The binder covers a patch of a GreA/GreB family elongation factor from a Clostridiales bacterium, where helices, strands and loops bring together aromatic, aliphatic and charged side chains. The design is a 75-residue minibinder. Every structure and every effect described here is computed, by modelling the complex and evaluating its interface, and none is measured.

Target sequence: MQGNYDQQQIIDFLNEHLKKIESTKNHILKEFYDDRTEDRDNFQSIFYQYTSHIRSFMAADADITKNEQWPFVLIGSIVEVEDLDYNSIDKLKIVPPFYEDKTTELECASCLSPVGHALLLKKIGDKVAVKTPLGDCNFMIKSIDLPLN

Starting binder: SKAIRFLFNEIPNPSPETYKELVKIVKEAIKKGEESSEEVFKKMSEVLKKSDKKSDRAYGKLLDKKIAEGRLSSN

Predicted structure:
Amino acid sequence: MQGNYDQQQIIDFLNEHLKKIESTKNHILKEFYDDRTEDRDNFQSIFYQYTSHIRSFMAADADITKNEQWPFVLIGSIVEVEDLDYNSIDKLKIVPPFYEDKTTELECASCLSPVGHALLLKKIGDKVAVKTPLGDCNFMIKSIDLPLN
Amino acid sequence: SKAIRFLFNEIPNPSPETYKELVKIVKEAIKKGEESSEEVFKKMSEVLKKSDKKSDRAYGKLLDKKIAEGRLSSN
Repeated sequence: MQGNYDQQQIIDFLNEHLKKIESTKNHILKEFYDDRTEDRDNFQSIFYQYTSHIRSFMAADADITKNEQWPFVLIGSIVEVEDLDYNSIDKLKIVPPFYEDKTTELECASCLSPVGHALLLKKIGDKVAVKTPLGDCNFMIKSIDLPLN
Repeated sequence: SKAIRFLFNEIPNPSPETYKELVKIVKEAIKKGEESSEEVFKKMSEVLKKSDKKSDRAYGKLLDKKIAEGRLSSN
């Protein structure tokens, strides 16, 4: 997919993505958070770090036009992970928190959930450990697909 | 299991106290073979709605809506 896009199309996509993320963040803050709370600040910090990473990527002007795969996990990415504990392959769509899209058959992982947050911004080949009171999960990222619609 | 998937893939960063109670509910449901039952999700919703954290309480209300509409799927 990425092999058919020029650099400007990629930058235009990322700019539009940032606008959508900001709109989604503001909606969630209004609906689910009280003003001036630590909880609100922590939520904003996660999205600030996410968008800052994307802006830094764009500023570096790295040429990814010849890549077969997207280089890191975004909100909206379809991520193929190997579960290293059970030797299985799973496919997850990374979604905003409080997500209600009913149009996909894929399993979704909220970007604020233990699994979704651990995968966010990770790269192909990264090993990701998720520690929970129910046990630890160990994944390896095998592929990242992001439709540039 | 729907309850395990909820804890790992869906719940958006609950308070530590709330998360501990949710884990307890899910562990007990697993022991009983009931980890996909509506009753387990109703218990989790009640725990979320008692949280000191507004986002947890709001998520509990969203979960109540999904239960009432028959939409416990994670999509």

Each step changes the binder and is compared with the reference, the best design so far.

## Step 1: I11N

What happens when I11N puts an amide in the loop after the binder's first helix?

Prediction: The design ranks far worse. I11 only grazes the target's L112, S113 and P114, yet with asparagine the complex cannot be modelled reliably. Those light contacts do not explain the loss; isoleucine may help shape the binder itself.

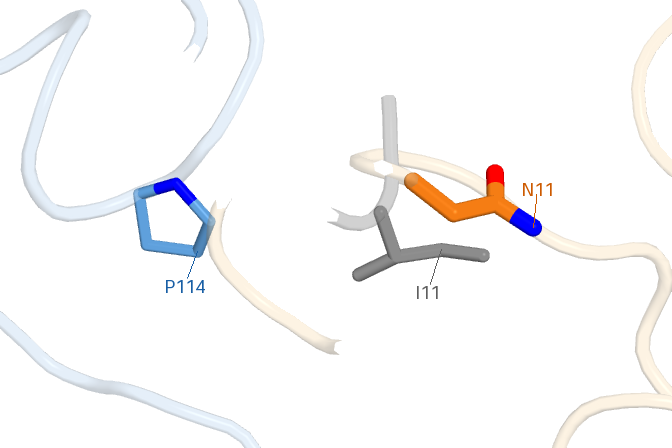
I11N beside the target's P114, with the old side chain gray, the new one orange and the target blue. Here and below, any dashes link polar atoms that lie close in one sampled model; only those that persist from model to model count as bonds in the text.

## Step 2: V26W + Y59H

How does the binder fare with V26W + Y59H, in its second and fourth helices?

Prediction: It ranks worse. V26 sits at the edge of the target's L134, and Y59 rests on the target's F98. The variant has no dependable placement, so added bulk at 26 and a smaller, more polar ring at 59 both remain possible causes.

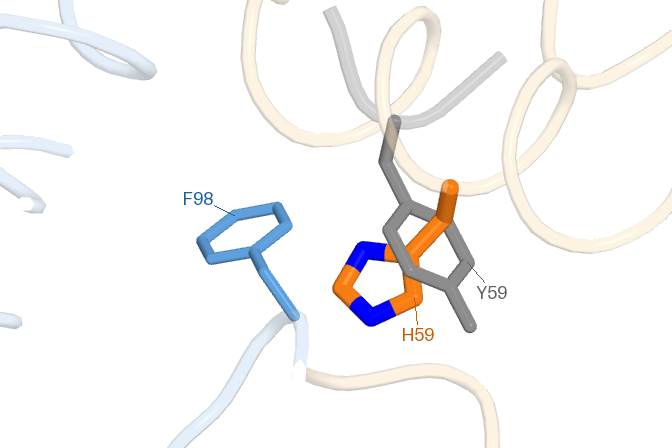
Y59H with the target's F98.

## Step 3: F8L

What does F8L, trading a ring for a branched chain in the first helix, do?

Prediction: Predicted affinity increases, and F8L enters the reference. F8 lies against the target's V115, T132, L134 and C137, whereas leucine keeps close contact only with T132. The backbone hydrogen bonds to the target's S113 and V115 survive. Leucine may fit more comfortably in this design, but the contacts alone do not explain the gain.

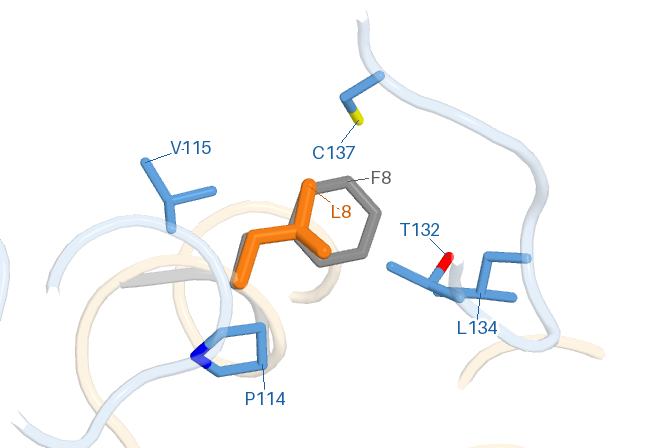
F8L among the target's P114, V115, T132, L134 and C137.

## Step 4: S55N

And S55N, near the start of the fourth helix?

Prediction: The result ranks far worse, with no trustworthy binding arrangement. S55 nestles among the target's F32, Y33 and F98, bonds backbone to backbone with F32 and hydrogen-bonds to D39. Asparagine is also polar, but probably needs more room than this spot offers.

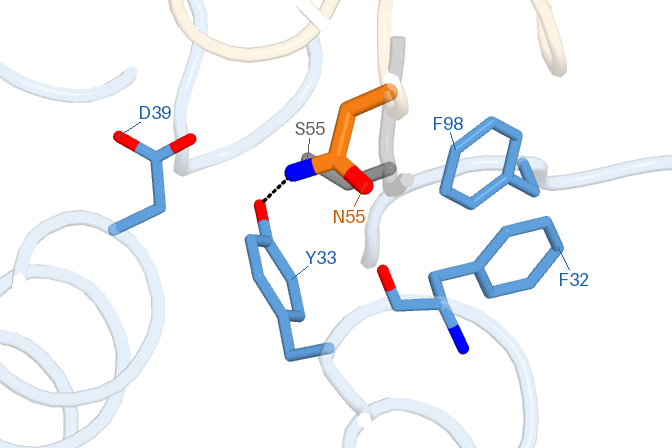
S55N with the target's F32, Y33, D39 and F98.

## Step 5: L8Y

How does L8Y, a ring carrying a hydroxyl, compare?

Prediction: The ranking is about the same, and leucine stays. Tyrosine reaches the target's V115, L134 and C137 and adds a hydrogen bond to T132, while the binder's S55 loses touch with the target's F98. A richer set of contacts need not mean a better interface.

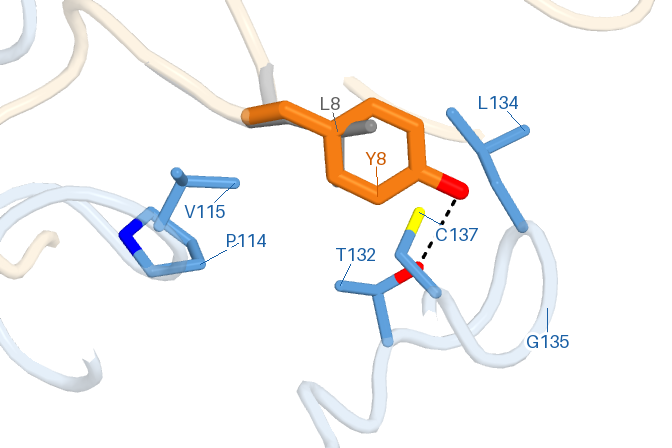
L8Y near the target's V115, T132, L134, G135 and C137.

## Step 6: R57H + A58L

What follows from R57H + A58L, neighbours in the fourth helix?

Prediction: Predicted affinity decreases sharply. R57 merely brushes the target's D34, while A58 sits directly against the target's F32. Leucine could crowd that ring, but the variant's position is too uncertain to show this, and the histidine may contribute.

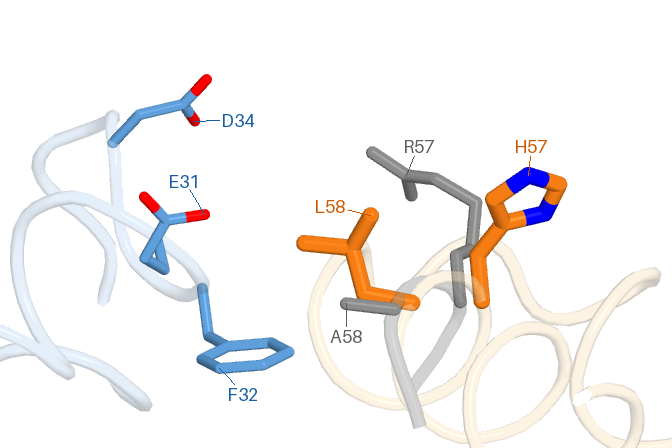
R57H + A58L with the target's E31, F32 and D34.

## Step 7: N9F

What if N9F replaces an amide with a ring in the first helix?

Prediction: This ranks better, and N9F joins F8L in the reference. Asparagine touches the target's A109; phenylalanine also reaches L92 and V115, keeping the backbone hydrogen bonds to S110 and S113. Covering this hydrophobic patch is the likely benefit. Elsewhere, the binder's K27 gains a hydrogen bond to the backbone of the target's P133.

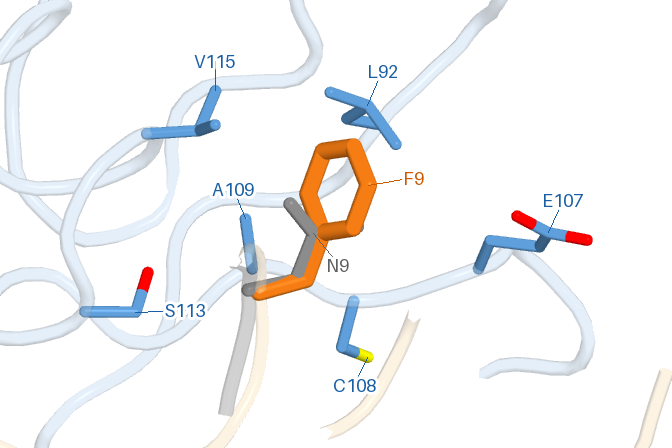
N9F with the target's L92, E107, A109, S113 and V115.

## Step 8: I11W

Where does I11W, a much larger side chain in the loop, leave the design?

Prediction: It ranks far worse. W11 gains a backbone hydrogen bond with the target's S113, but the binder's N13 loses its backbone bond and contact with the target's L112. The binder's K54 also loses its salt bridge to the target's D34, despite gains nearby. Since asparagine fares badly too, this loop may depend on both the shape and the nonpolar character of isoleucine.

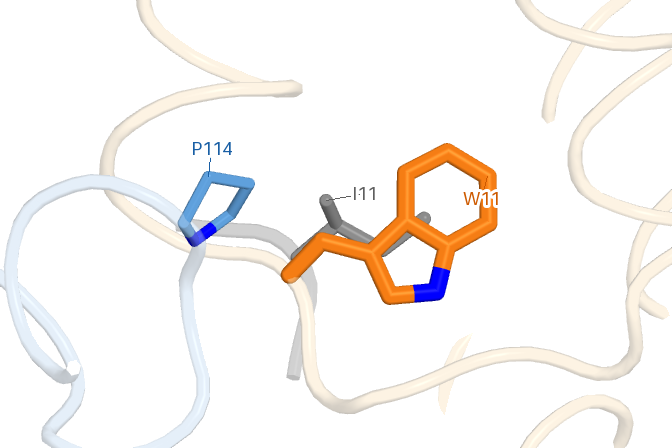
I11W beside the target's P114.

## Step 9: K27S + K53F

What is the effect of removing two lysines with K27S + K53F?

Prediction: Modelled affinity decreases. In the second helix, serine gives up K27's hydrogen bond to the target's P133 backbone and hardly reaches L134. In the loop before the fourth helix, F53 leaves the target's D39 for D35 and R36, a charged setting for a nonpolar ring. Either change could account for the loss.

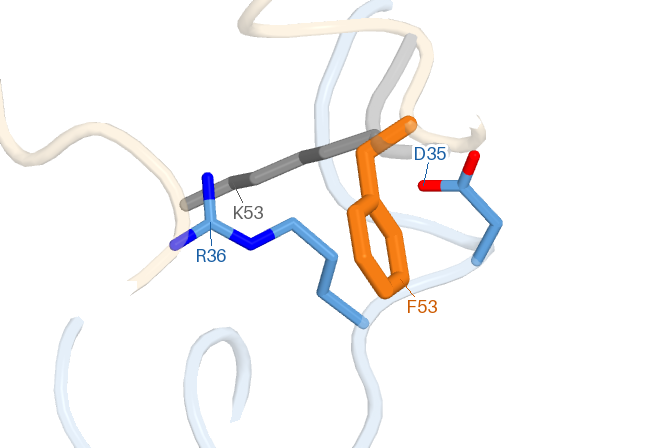
K53F near the target's D35 and R36, with the earlier binder overlaid on the new pose.

## Step 10: L8V + F9L

How do the smaller hydrophobic residues of L8V + F9L perform?

Prediction: The pair ranks worse. Valine touches the target's V115 but no longer reaches T132 or C137. L9 retains the ring's partners on the target and adds E107, and the backbone bonds persist. Shorter reach at 8 or thinner coverage at 9 may be responsible.

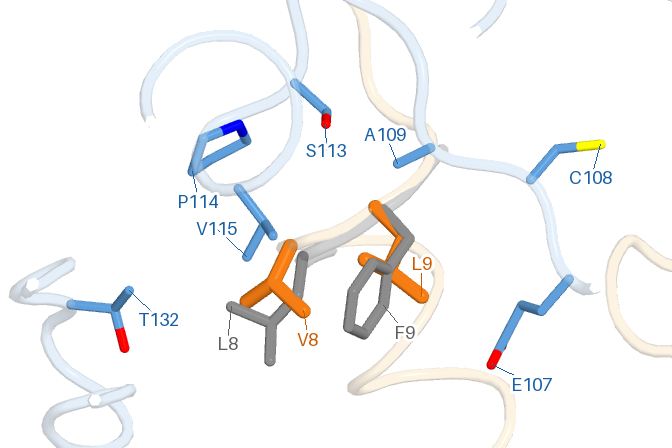
L8V + F9L with the target's E107, A109, S113, V115 and T132.

## Step 11: N75V

What about N75V, at the binder's C-terminus?

Prediction: The ranking hardly moves, so N75 stays. Asparagine skims the target's E107, and valine skims C108. The end of the chain seems too loosely engaged for this swap to matter.

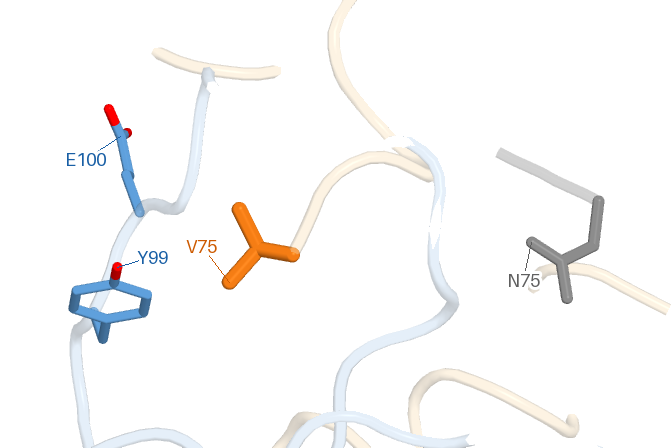
N75V with the target's Y99 and E100, with the earlier binder overlaid on the new pose.

## Step 12: L8F

With F9 in place, what does L8F, restoring the starting residue, do?

Prediction: Predicted affinity is essentially unchanged, and the reference keeps L8. The ring adds the target's V115 and L134 to leucine's contacts with T132 and C137. Leucine's advantage in step 3 does not recur, which suggests that the preference depends on the neighbouring residues.

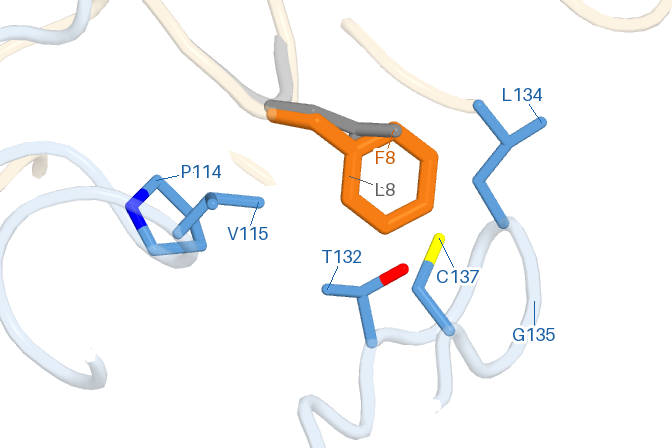
L8F among the target's V115, T132, L134 and C137.

## Step 13: S55T

How much does the extra methyl group of S55T matter?

Prediction: The design ranks worse. Threonine still touches the target's Y33 and F98 and picks up a hydrogen bond to D39, but loses both the contact and the backbone bond with F32. Together with S55N, this suggests that anything larger than serine hinders a close approach.

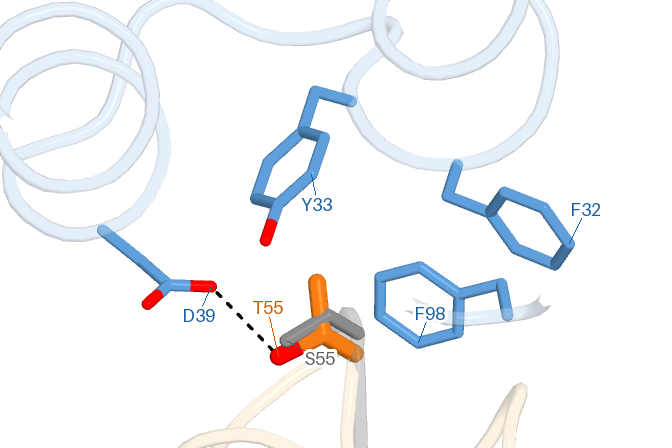
S55T with the target's F32, Y33, D39 and F98.

## Step 14: A58D

What happens when A58D brings a charge into the fourth helix?

Prediction: A large decrease in predicted affinity follows. Aspartate touches the target's F32 just as alanine does, so the likely problem is chemical. A carboxylate pressed against a nonpolar ring gives up water without gaining a partner for its charge.

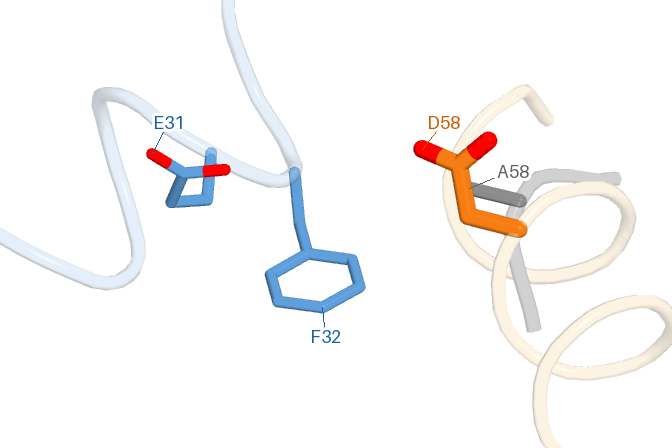
A58D beside the target's E31 and F32.

## Step 15: V23R

And V23R, a long, charged side chain in the second helix?

Prediction: This ranks worse. Valine lies against the target's P133 and L134; arginine keeps P133 but leaves L134 for K131 and T132. The binder's L7 also loses L134, and its Y19 and K27 lose their links to P133. Arginine appears to unsettle a hydrophobic cluster while approaching a like charge.

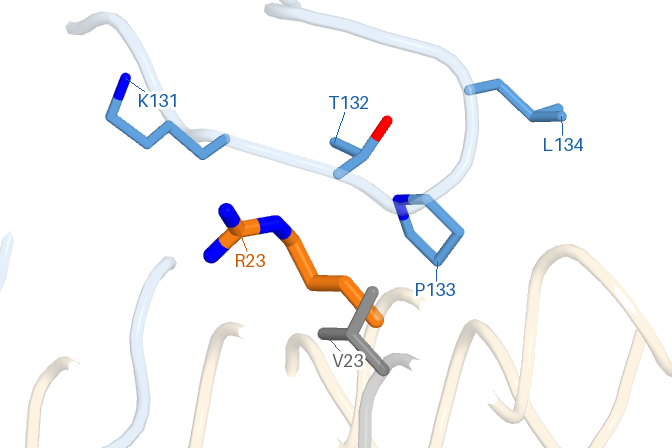
V23R along the target's K131, T132, P133 and L134.

## Step 16: L8P + A58G

What do proline and glycine do in L8P + A58G?

Prediction: The variant ranks far worse and cannot be placed reliably. Proline has no backbone NH, which could disrupt position 8's bonding to the target's S113 and V115. Glycine removes the methyl that meets the target's F32. Both can destabilize helices, and their effects cannot be separated here.

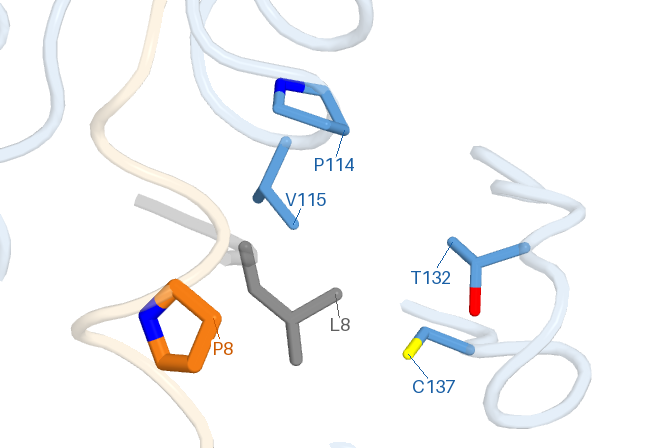
L8P with the target's P114, V115, T132 and C137, with the variant overlaid on the earlier design's pose.

## Step 17: L62F + R71M

How does L62F + R71M, in the fourth helix and the loop beyond it, turn out?

Prediction: Computed affinity decreases. L62 contacts the target's F32, whereas phenylalanine meets F98 and E100. Methionine loses R71's salt bridge to the target's E100 and finds no lasting partner. The binder's S55 also loses its backbone bond to the target's F32. Added bulk, lost charge or both could be the cause.

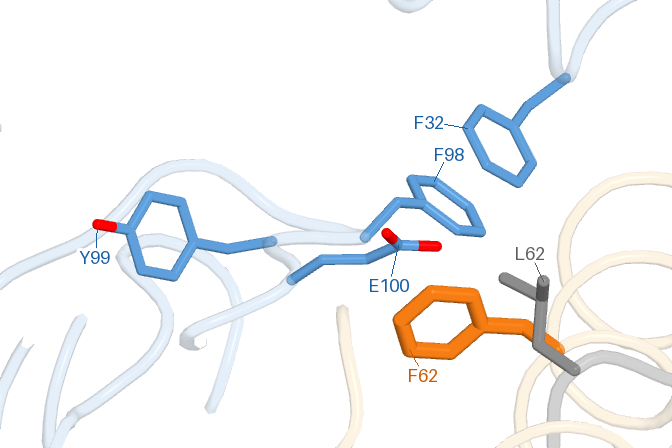
L62F with the target's F32, F98, Y99 and E100.

## Step 18: L8E

What does an acidic side chain do in L8E?

Prediction: It ranks worse. Glutamate preserves the backbone bonds to the target's S113 and V115 but gives up leucine's contacts with T132 and C137. Those bonds seem insufficient without a side chain suited to this largely nonpolar site.

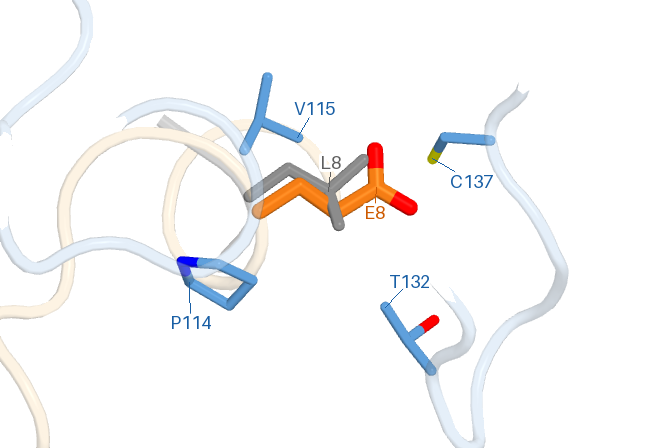
L8E near the target's P114, V115, T132 and C137.

## Step 19: L8Y + E10R

What comes of L8Y + E10R, which pairs tyrosine with a charge reversal in the first helix?

Prediction: Predicted affinity increases, and both changes enter the reference. Y8 adds the target's V115 to leucine's contacts and hydrogen-bonds to T132 and the G135 backbone. E10 only grazes the target's S110 and S113, while arginine settles against C108. A positive charge may suit the acidic surroundings, though R10 forms no salt bridge. Tyrosine alone makes no difference in step 5, but that design lacks F9, so neither change can take sole credit.

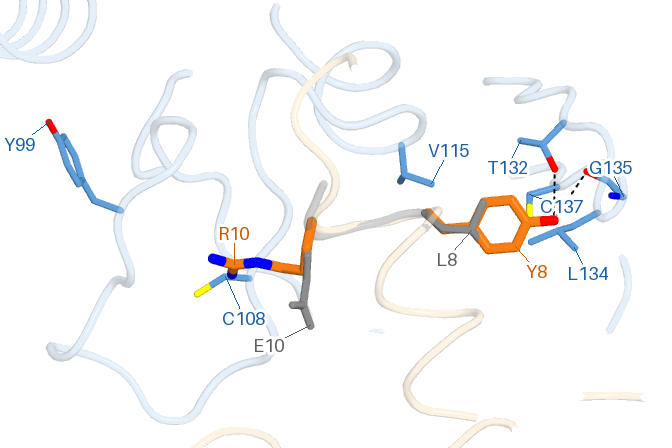
L8Y + E10R with the target's Y99, C108, V115, T132, G135 and C137.

## The resulting design

The best design overall carries F8Y + N9F + E10R relative to the start. It ranks far better than the starting binder, and its interface is modelled with confidence.

Final binder: SKAIRFLYFRIPNPSPETYKELVKIVKEAIKKGEESSEEVFKKMSEVLKKSDKKSDRAYGKLLDKKIAEGRLSSN

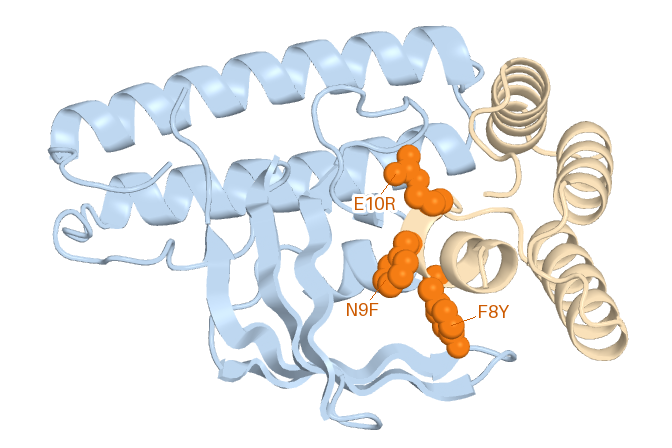
The whole final complex, with the target pale blue, the binder pale orange and the side chains that differ from the start as orange spheres.

## What this target wants

The predictions favor a first helix whose backbone hydrogen-bonds to the target's S110, S113 and V115 through binder positions 8 and 9. Position 9 does well with an aromatic ring over the target's L92, A109 and V115. Position 8 accommodates leucine, phenylalanine or tyrosine beside the target's T132 and C137, with tyrosine plus R10 the best combination tried. Glutamate at 8 is disfavored, as are the pairs containing valine or proline there.

Nearby, the predictions favor keeping the binder's I11, despite its light contacts, and a compact hydrophobic residue at 23 against the target's P133 and L134. Around the target's F32, Y33 and F98, they favor small side chains: serine at binder position 55 and alanine at 58. Avoid extra bulk at 55 and acidic charge at 58.

The best design also retains Y59 and L62 against the target's aromatic rings, and salt bridges from the binder's R5, K53, K54 and R71 to the target's E107, D39, D34 and E100, respectively. None of these is tested alone, so the case for keeping them is more tentative.